Target sequence: MLGLVLFAGAAAAEKHYEVQSGDNVYRISQNYQVDVNAIIAANPSLSDPTYIKPGQTIKIPDESGTSFTVTAYTAGPESTGKEPGDPAYGITASGKVVEEGRTVACPQSLPFGTKIHIPKLDETYVCEDRGSAITNGHLDIYMEDLDDALEFGVQELQAKVWTY

Starting binder sequence: MEEKRRILANMQEMWFGIPPGSEEAAEAYEQFENMPDEQVDAVYDEFEKQMRRPFGDEFYEEFLAEQ

Predicted structure:
């Protein structure tokens, strides 16, 4: 029994940090050795990550990552209102062409180029797209097949977030 | 419009870590050269949102001056 407790203590637990005078999110990320965008992702209430105040609480994600509401979309009119042959068909907000297994629509708080690994799906996505409904705490995965996207539905999934 | 296309192609390198002079960098330039004006404008609007949001207008103007 006690040995099990000691062994389980190796798993990182979710941490919260109270902002001190002179802090910023980049300094906090360095102190915890966590990617700054992982912290931003873990704190969906941060509208401006460069503007935090003393007394504010910041969630520090552990190695299990951060929970997101994950949905799926296609390039077709059911998701985008565009048809094959339209000039912008299959073009993301960043200018990339959609690719299943890579393209994800991310909140504005996560820069284009941010990497998103979802262990349950065994996929690493890249923030390449936006959507008016894709707000903090939400990810929208590109899928080529509409039936696959509908079957995916809405899932709560852990994701690991980093920039380089 | 030619300036916007060049800026966006350069941003693909920064956003996605594409090495300068690589085949991927050349493909990005070709992509934006062939992209319809309306779509170039849409991507450029998104670029502006990202550049202005975290750092303000001064950073954005300085970045443009270096392009």
């Amino acid at each position: 029994m006690l040995g099990l407790v000691l062994f389980a203590g190796a798993a990182a637990a979710e941490k919260h940090y109270e902002v001190q005078s002179g802090d910023n999110v980049y300094r906090i990320s360095q102190n915890y050795q966590v990617d700054v965008n992982a912290i931003i992702a873990a704190n969906p209430s941060l509208s401006d990550p460069t503007y935090i105040k003393p007394g504010q609480t910041i969630k520090i994600p552990d190695e299990s990552g951060t929970s997101f509401t994950v949905t799926a979309y296609t390039a077709g009119p059911e998701s985008t209102g565009k048809e094959p042959g339209d000039p912008a068909y299959g073009i993301t907000a960043s200018g990339k062409v959609v690719e299943e297994g890579r393209t994800v629509a991310c909140p504005q708080s996560l820069p284009f180029g941010t990497k998103i690994h979802i262990p349950k799906l065994d996929e690493t996505y890249v923030c390449e797209d936006r959507g008016s409904a894709i707000t903090n705490g939400h990810l929208d995965i590109y899928m080529e097949d509409l039936d696959d996207a509908l079957e995916f539905g809405v899932q709560e999934l852990q994701a690991k977030v980093w920039t380089y | 419009m030619e300036e916007k296309r060049r800026i966006l192609a350069n941003m693909q390198e920064m956003w996605f870590g594409i090495p300068p002079g690589s085949e991927e960098a050349a493909e990005a330039y070709e992509q934006f050269e062939n992209m319809p004006d309306e779509q170039v404008d849409a991507v450029y609007d998104e670029f502006e949102k990202q550049m202005r949001r975290p750092f303000g207008d001064e950073f954005y103007e300085e970045f443009l001056a270096e392009q």

The target was a LysM domain-containing protein from Bacillaceae, and the binder was a helical minibinder of 67 residues. The site consisted mostly of target loops, including P87 to V97 and Q108 to F112, beside strand residues G113 and V126. All structures and effects were computed, with outcomes judged by a predicted interface score and none confirmed by experiment.

In the starting binder, helix 1 laid W15 and F16 against target S94 and F112, while helix 3 contributed Q39, V43, E46 and Q50. Each mutant was compared with the template, the best design up to that point.

The W15F+Q50W mutant ranked better than the starting design and became the template. In helix 1, F15 kept target F112 and exchanged S94 for P111. In helix 3, W50 left target F112, packed on P111 and hydrogen-bonded to the Q108 backbone. Binder F47 gained target S94 and F112, while binder E46 lost its salt bridge to target R130. Aromatic packing around the proline may have helped, but neither swap was isolated.

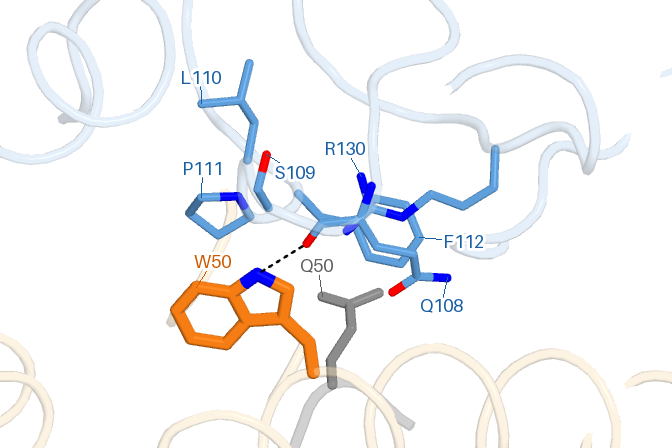
Q50W near target Q108, P111 and F112, with the old side chain gray, the new one orange and target residues blue. These views use one predicted model apiece and draw its polar contacts as dashes; a bond that most other predictions lack is treated as absent in the text.

E46L scored far below the template. The helix 3 glutamate had packed on target A93 and F112 and hydrogen-bonded to Q108. Leucine cannot make that side-chain bond, and the mutant had no reliable pose.

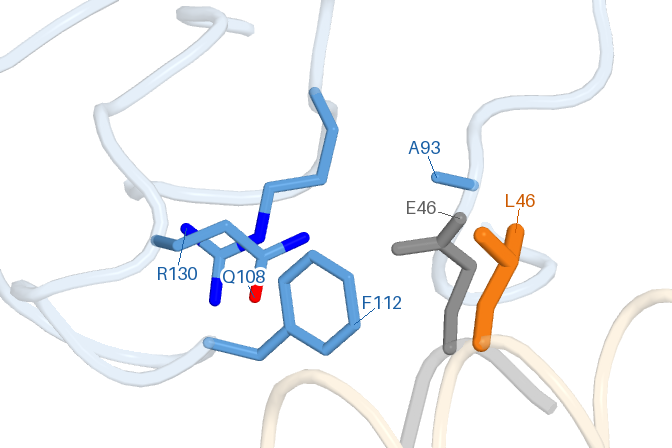
E46L overlaid on the template's pose, near target A93, Q108, F112 and R130.

E46Y was also far inferior by the score and could not be placed with confidence. Tyrosine can hydrogen-bond but is bulky and uncharged, so both results suggested that this spot near target Q108 and R130 suited a flexible acidic side chain.

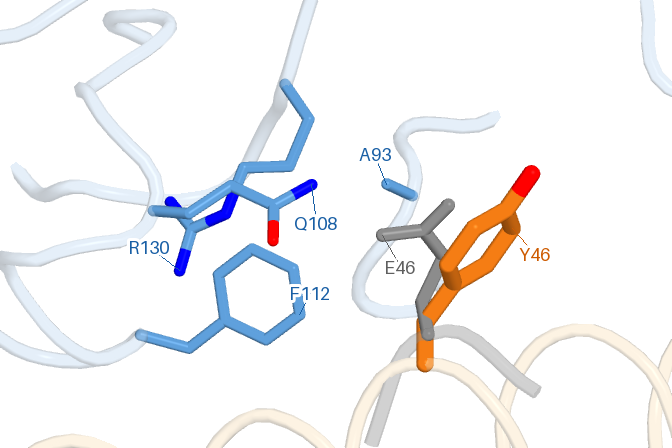
E46Y beside target A93, Q108, F112 and R130.

E24N+F32Y was predicted to weaken binding greatly, leaving the pose uncertain. In helix 2, E24 had only grazed target K96, and F32 target S94. Such marginal contacts did not explain the loss.

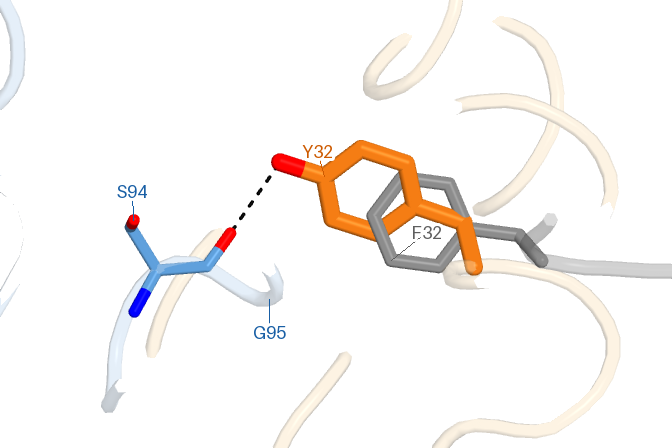
F32Y beside target S94 and G95.

F16Y+E62A ranked far worse and yielded no dependable complex. Binder F16 had nestled among target S94, K96, F112, G113, V126 and E128, whereas E62 in helix 4 had no stable contact. The added hydroxyl was the likelier cause, though this pair could not establish it.

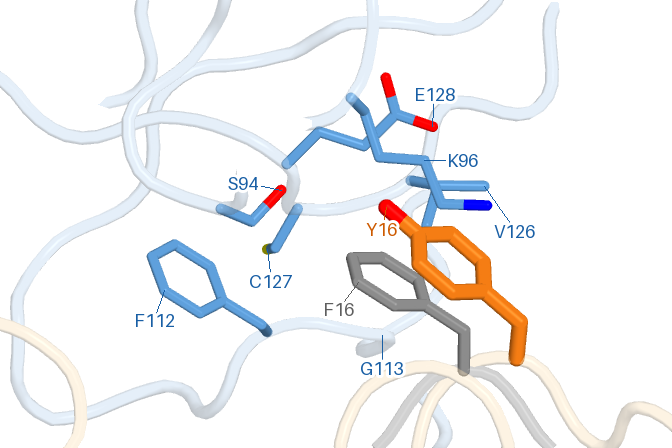
F16Y overlaid on the template's pose, among target K96, F112, G113 and V126.

P54Y+E58Y scored below the template, with no well-defined pose. Binder P54 in helix 3 had rested on target T50, and binder E58 in helix 4 had made no lasting contact. Two large rings may have been hard to accommodate.

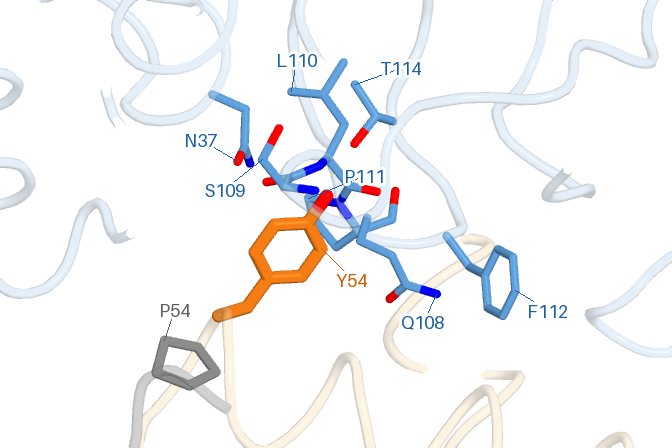
P54Y overlaid on the template's pose, near target Q108, P111 and F112.

W50Q+P54V was superior by the score and was carried forward. The restored Q50 kept the bond to the target's Q108 backbone, added hydrogen bonds to the F112 backbone and R130, and packed on F112. Binder V54 lay on target P111, where W50 had been, while the former proline had touched target T50. The pair plausibly divided the work, with the amide meeting polar groups and valine covering the nonpolar ring.

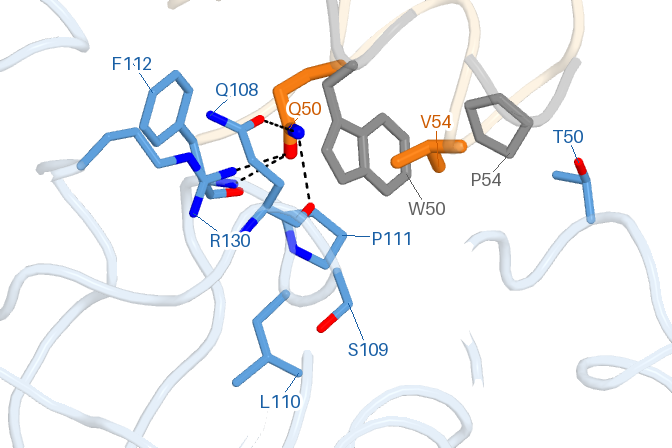
W50Q and P54V beside target Q108, P111, F112 and R130.

V43M+R53N, both in helix 3, ranked worse. M43 kept target G95 but traded S94 for A93. R53 had lain against target P49 and Q108, whereas the shorter N53 only brushed target T50. Binder Q50 lost its bond to the target's F112 backbone. The salt bridge from binder E46 to target R130 returned, but evidently did not compensate.

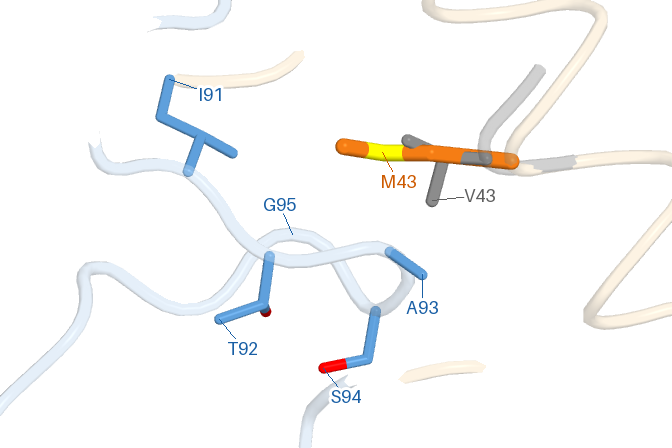
V43M beside target A93, S94 and G95.

E33M scored above the template and replaced it. Neither side chain at this helix 2 position contacted the target consistently, and binder Q50 lost its bond to the target's F112 backbone. The contacts left the gain unexplained.

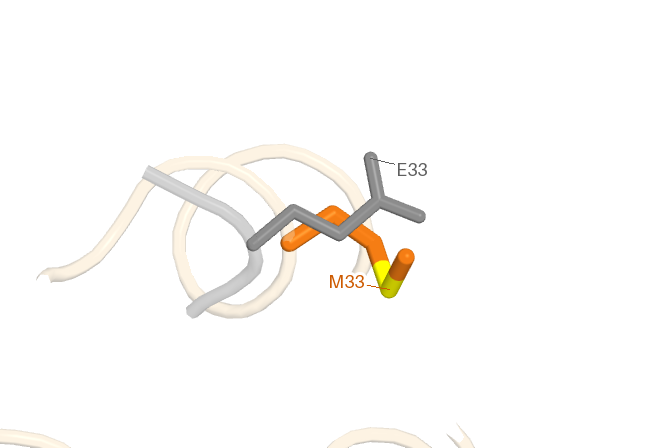
E33M, with no target residue close enough to be drawn.

F16G+R53L was far inferior by the score, and its placement was unreliable. Glycine removed the ring seated between target K96, F112 and V126 and probably loosened helix 1. Leucine replaced an arginine that had packed on target Q108, so the two effects could not be separated.

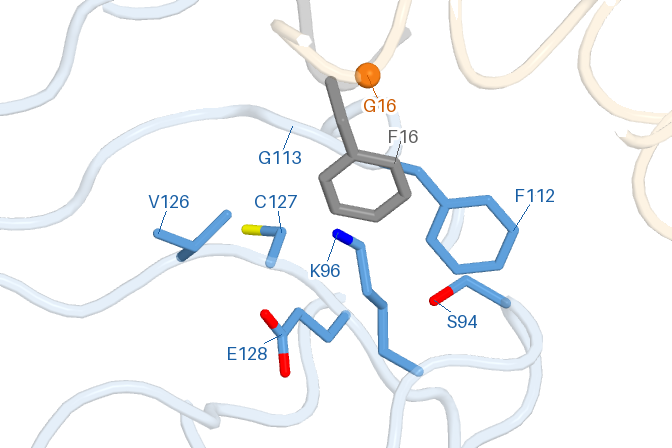
F16G overlaid on the template's pose, among target K96, F112, G113 and V126.

For V43L+F47T, binding was predicted to weaken sharply, and no credible pose emerged. In helix 3, V43 had fitted against target S94 and G95, and F47 against target S94 and F112. Leucine may have crowded the loop, or threonine may have left a gap.

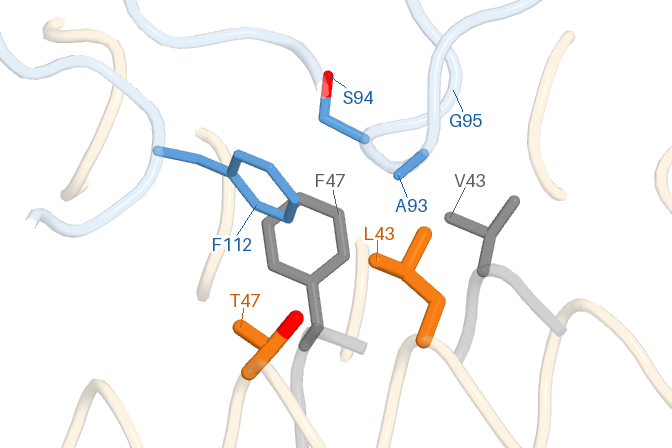
V43L and F47T beside target A93, S94, G95 and F112.

Q50Y ranked far worse and had no trustworthy pose. The binder's glutamine had hydrogen-bonded to target Q108 and R130 and packed on F112. Tyrosine probably could not reproduce that geometry. Size alone was an unlikely reason, since an earlier template had accommodated tryptophan here.

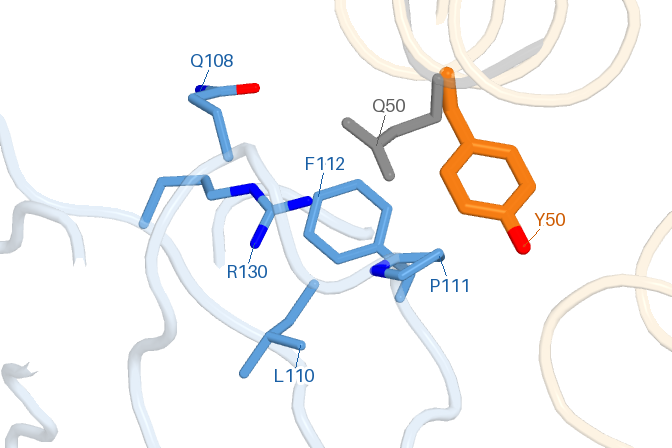
Q50Y overlaid on the template's pose, near target Q108, F112 and R130.

K49Y+R53Q scored about level with the template and was not retained. In helix 3, Y49 packed on target Q108, which the lysine had only skimmed, while Q53 gave up the arginine's contact with that residue. Binder Q50 also lost a bond to target Q108, and binder F32 gained target G95. These changes may have cancelled out.

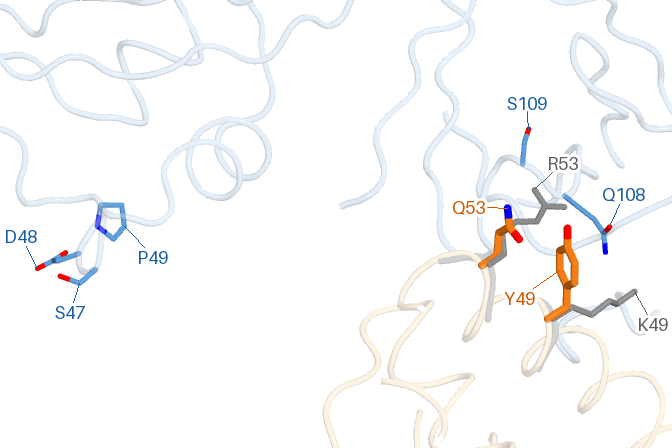
K49Y and R53Q near target S47, P49 and Q108.

F47S alone fell far below the template in score, with the pose unresolved. A small polar serine could not replace the ring's packing on target S94 and F112. Together with the earlier threonine mutant, this pointed to a need for nonpolar bulk at binder position 47.

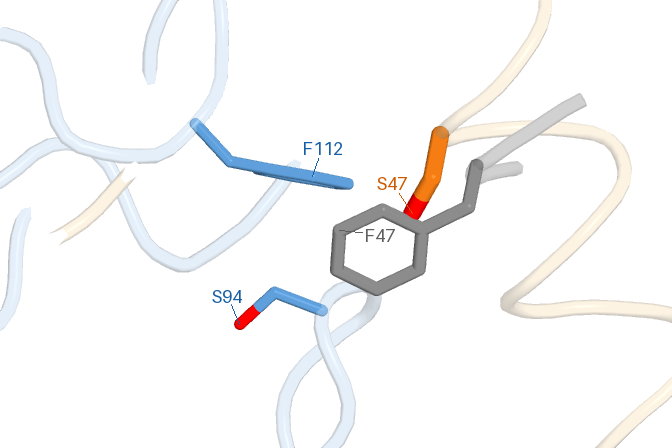
F47S beside target S94 and F112.

Q39V was predicted to strengthen binding and became the template. In helix 3, the glutamine had packed on target A88, and valine reached both A88 and I91. Binder M35 gained target I91 and G95, and binder F32 gained G95. Hydrogen bonds from binder Q31 to the target's G95 backbone and from binder Q50 to target Q108 were lost, as was binder R53's packing on Q108. Better coverage of the nonpolar patch apparently outweighed these losses.

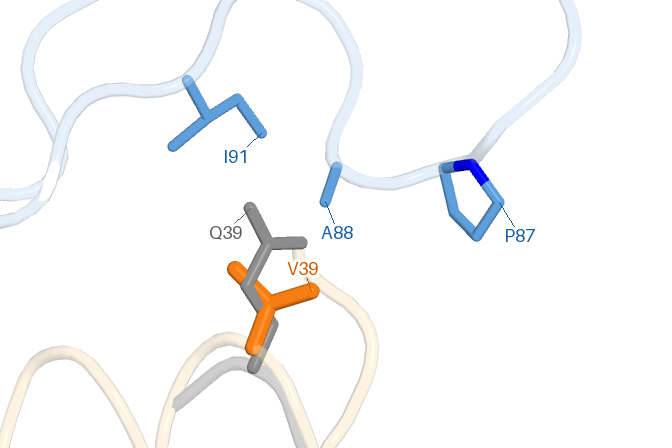
Q39V beside target P87, A88 and I91.

F16Y by itself ranked far worse. Y16 retained target K96, F112 and G113 but lost S94, V126 and E128. Binder Q12 lost its bond to the target's S94 backbone, and binder F15 left target F112. New backbone bonds from binder Q31 and R53 did not offset this. The hydroxyl probably kept the ring from seating fully, which could also account for the earlier F16Y+E62A result.

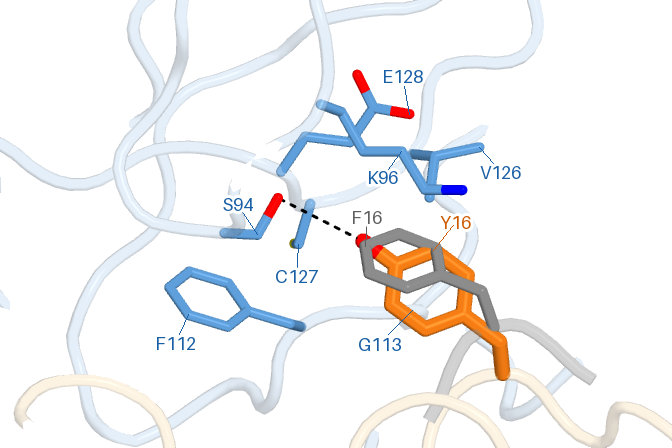
F16Y among target S94, K96, F112, V126 and E128.

F15L+E24L was far inferior by the score and produced no confident placement. Binder F15 had covered target P111 and F112, while binder E24 had scarcely reached target K96. Loss of the ring was a plausible cause, but both mutants altering E24 had fared poorly, so its role remained open.

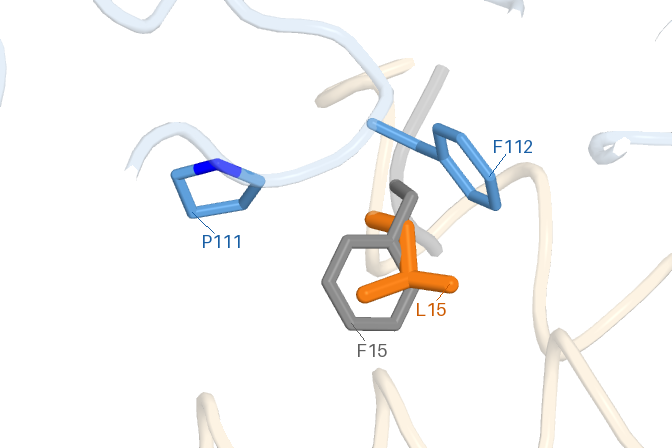
F15L beside target P111 and F112.

The best design overall carried W15F+E33M+Q39V+P54V. It ranked far better than the starting binder and had a confidently predicted interface.

Final binder sequence: MEEKRRILANMQEMFFGIPPGSEEAAEAYEQFMNMPDEVVDAVYDEFEKQMRRVFGDEFYEEFLAEQ

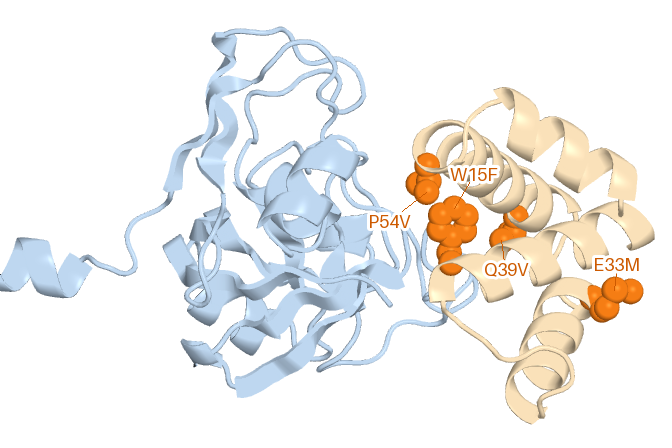
The final complex, with the target pale blue, the binder pale orange and side chains that differ from the start as orange spheres.

The predictions favored a binder that surrounded target S94, P111 and F112 with aromatic rings. Phenylalanine at binder positions 16 and 47 had the strongest support, and F15 completed the cluster. Compact valines suited position 39 against target A88 and I91, position 43 against the target's A93 to G95 loop, and position 54 against target P111, although only V39 was tested alone. The polar edge near target Q108 and R130 favored binder E46 and Q50, while binder Q12 bonded to the target's S94 backbone. Methionine was preferred at binder position 33 for no evident interface reason. The binder swaps to avoid were tyrosine at 16 or 50, leucine or tyrosine at 46, and a small polar residue at 47.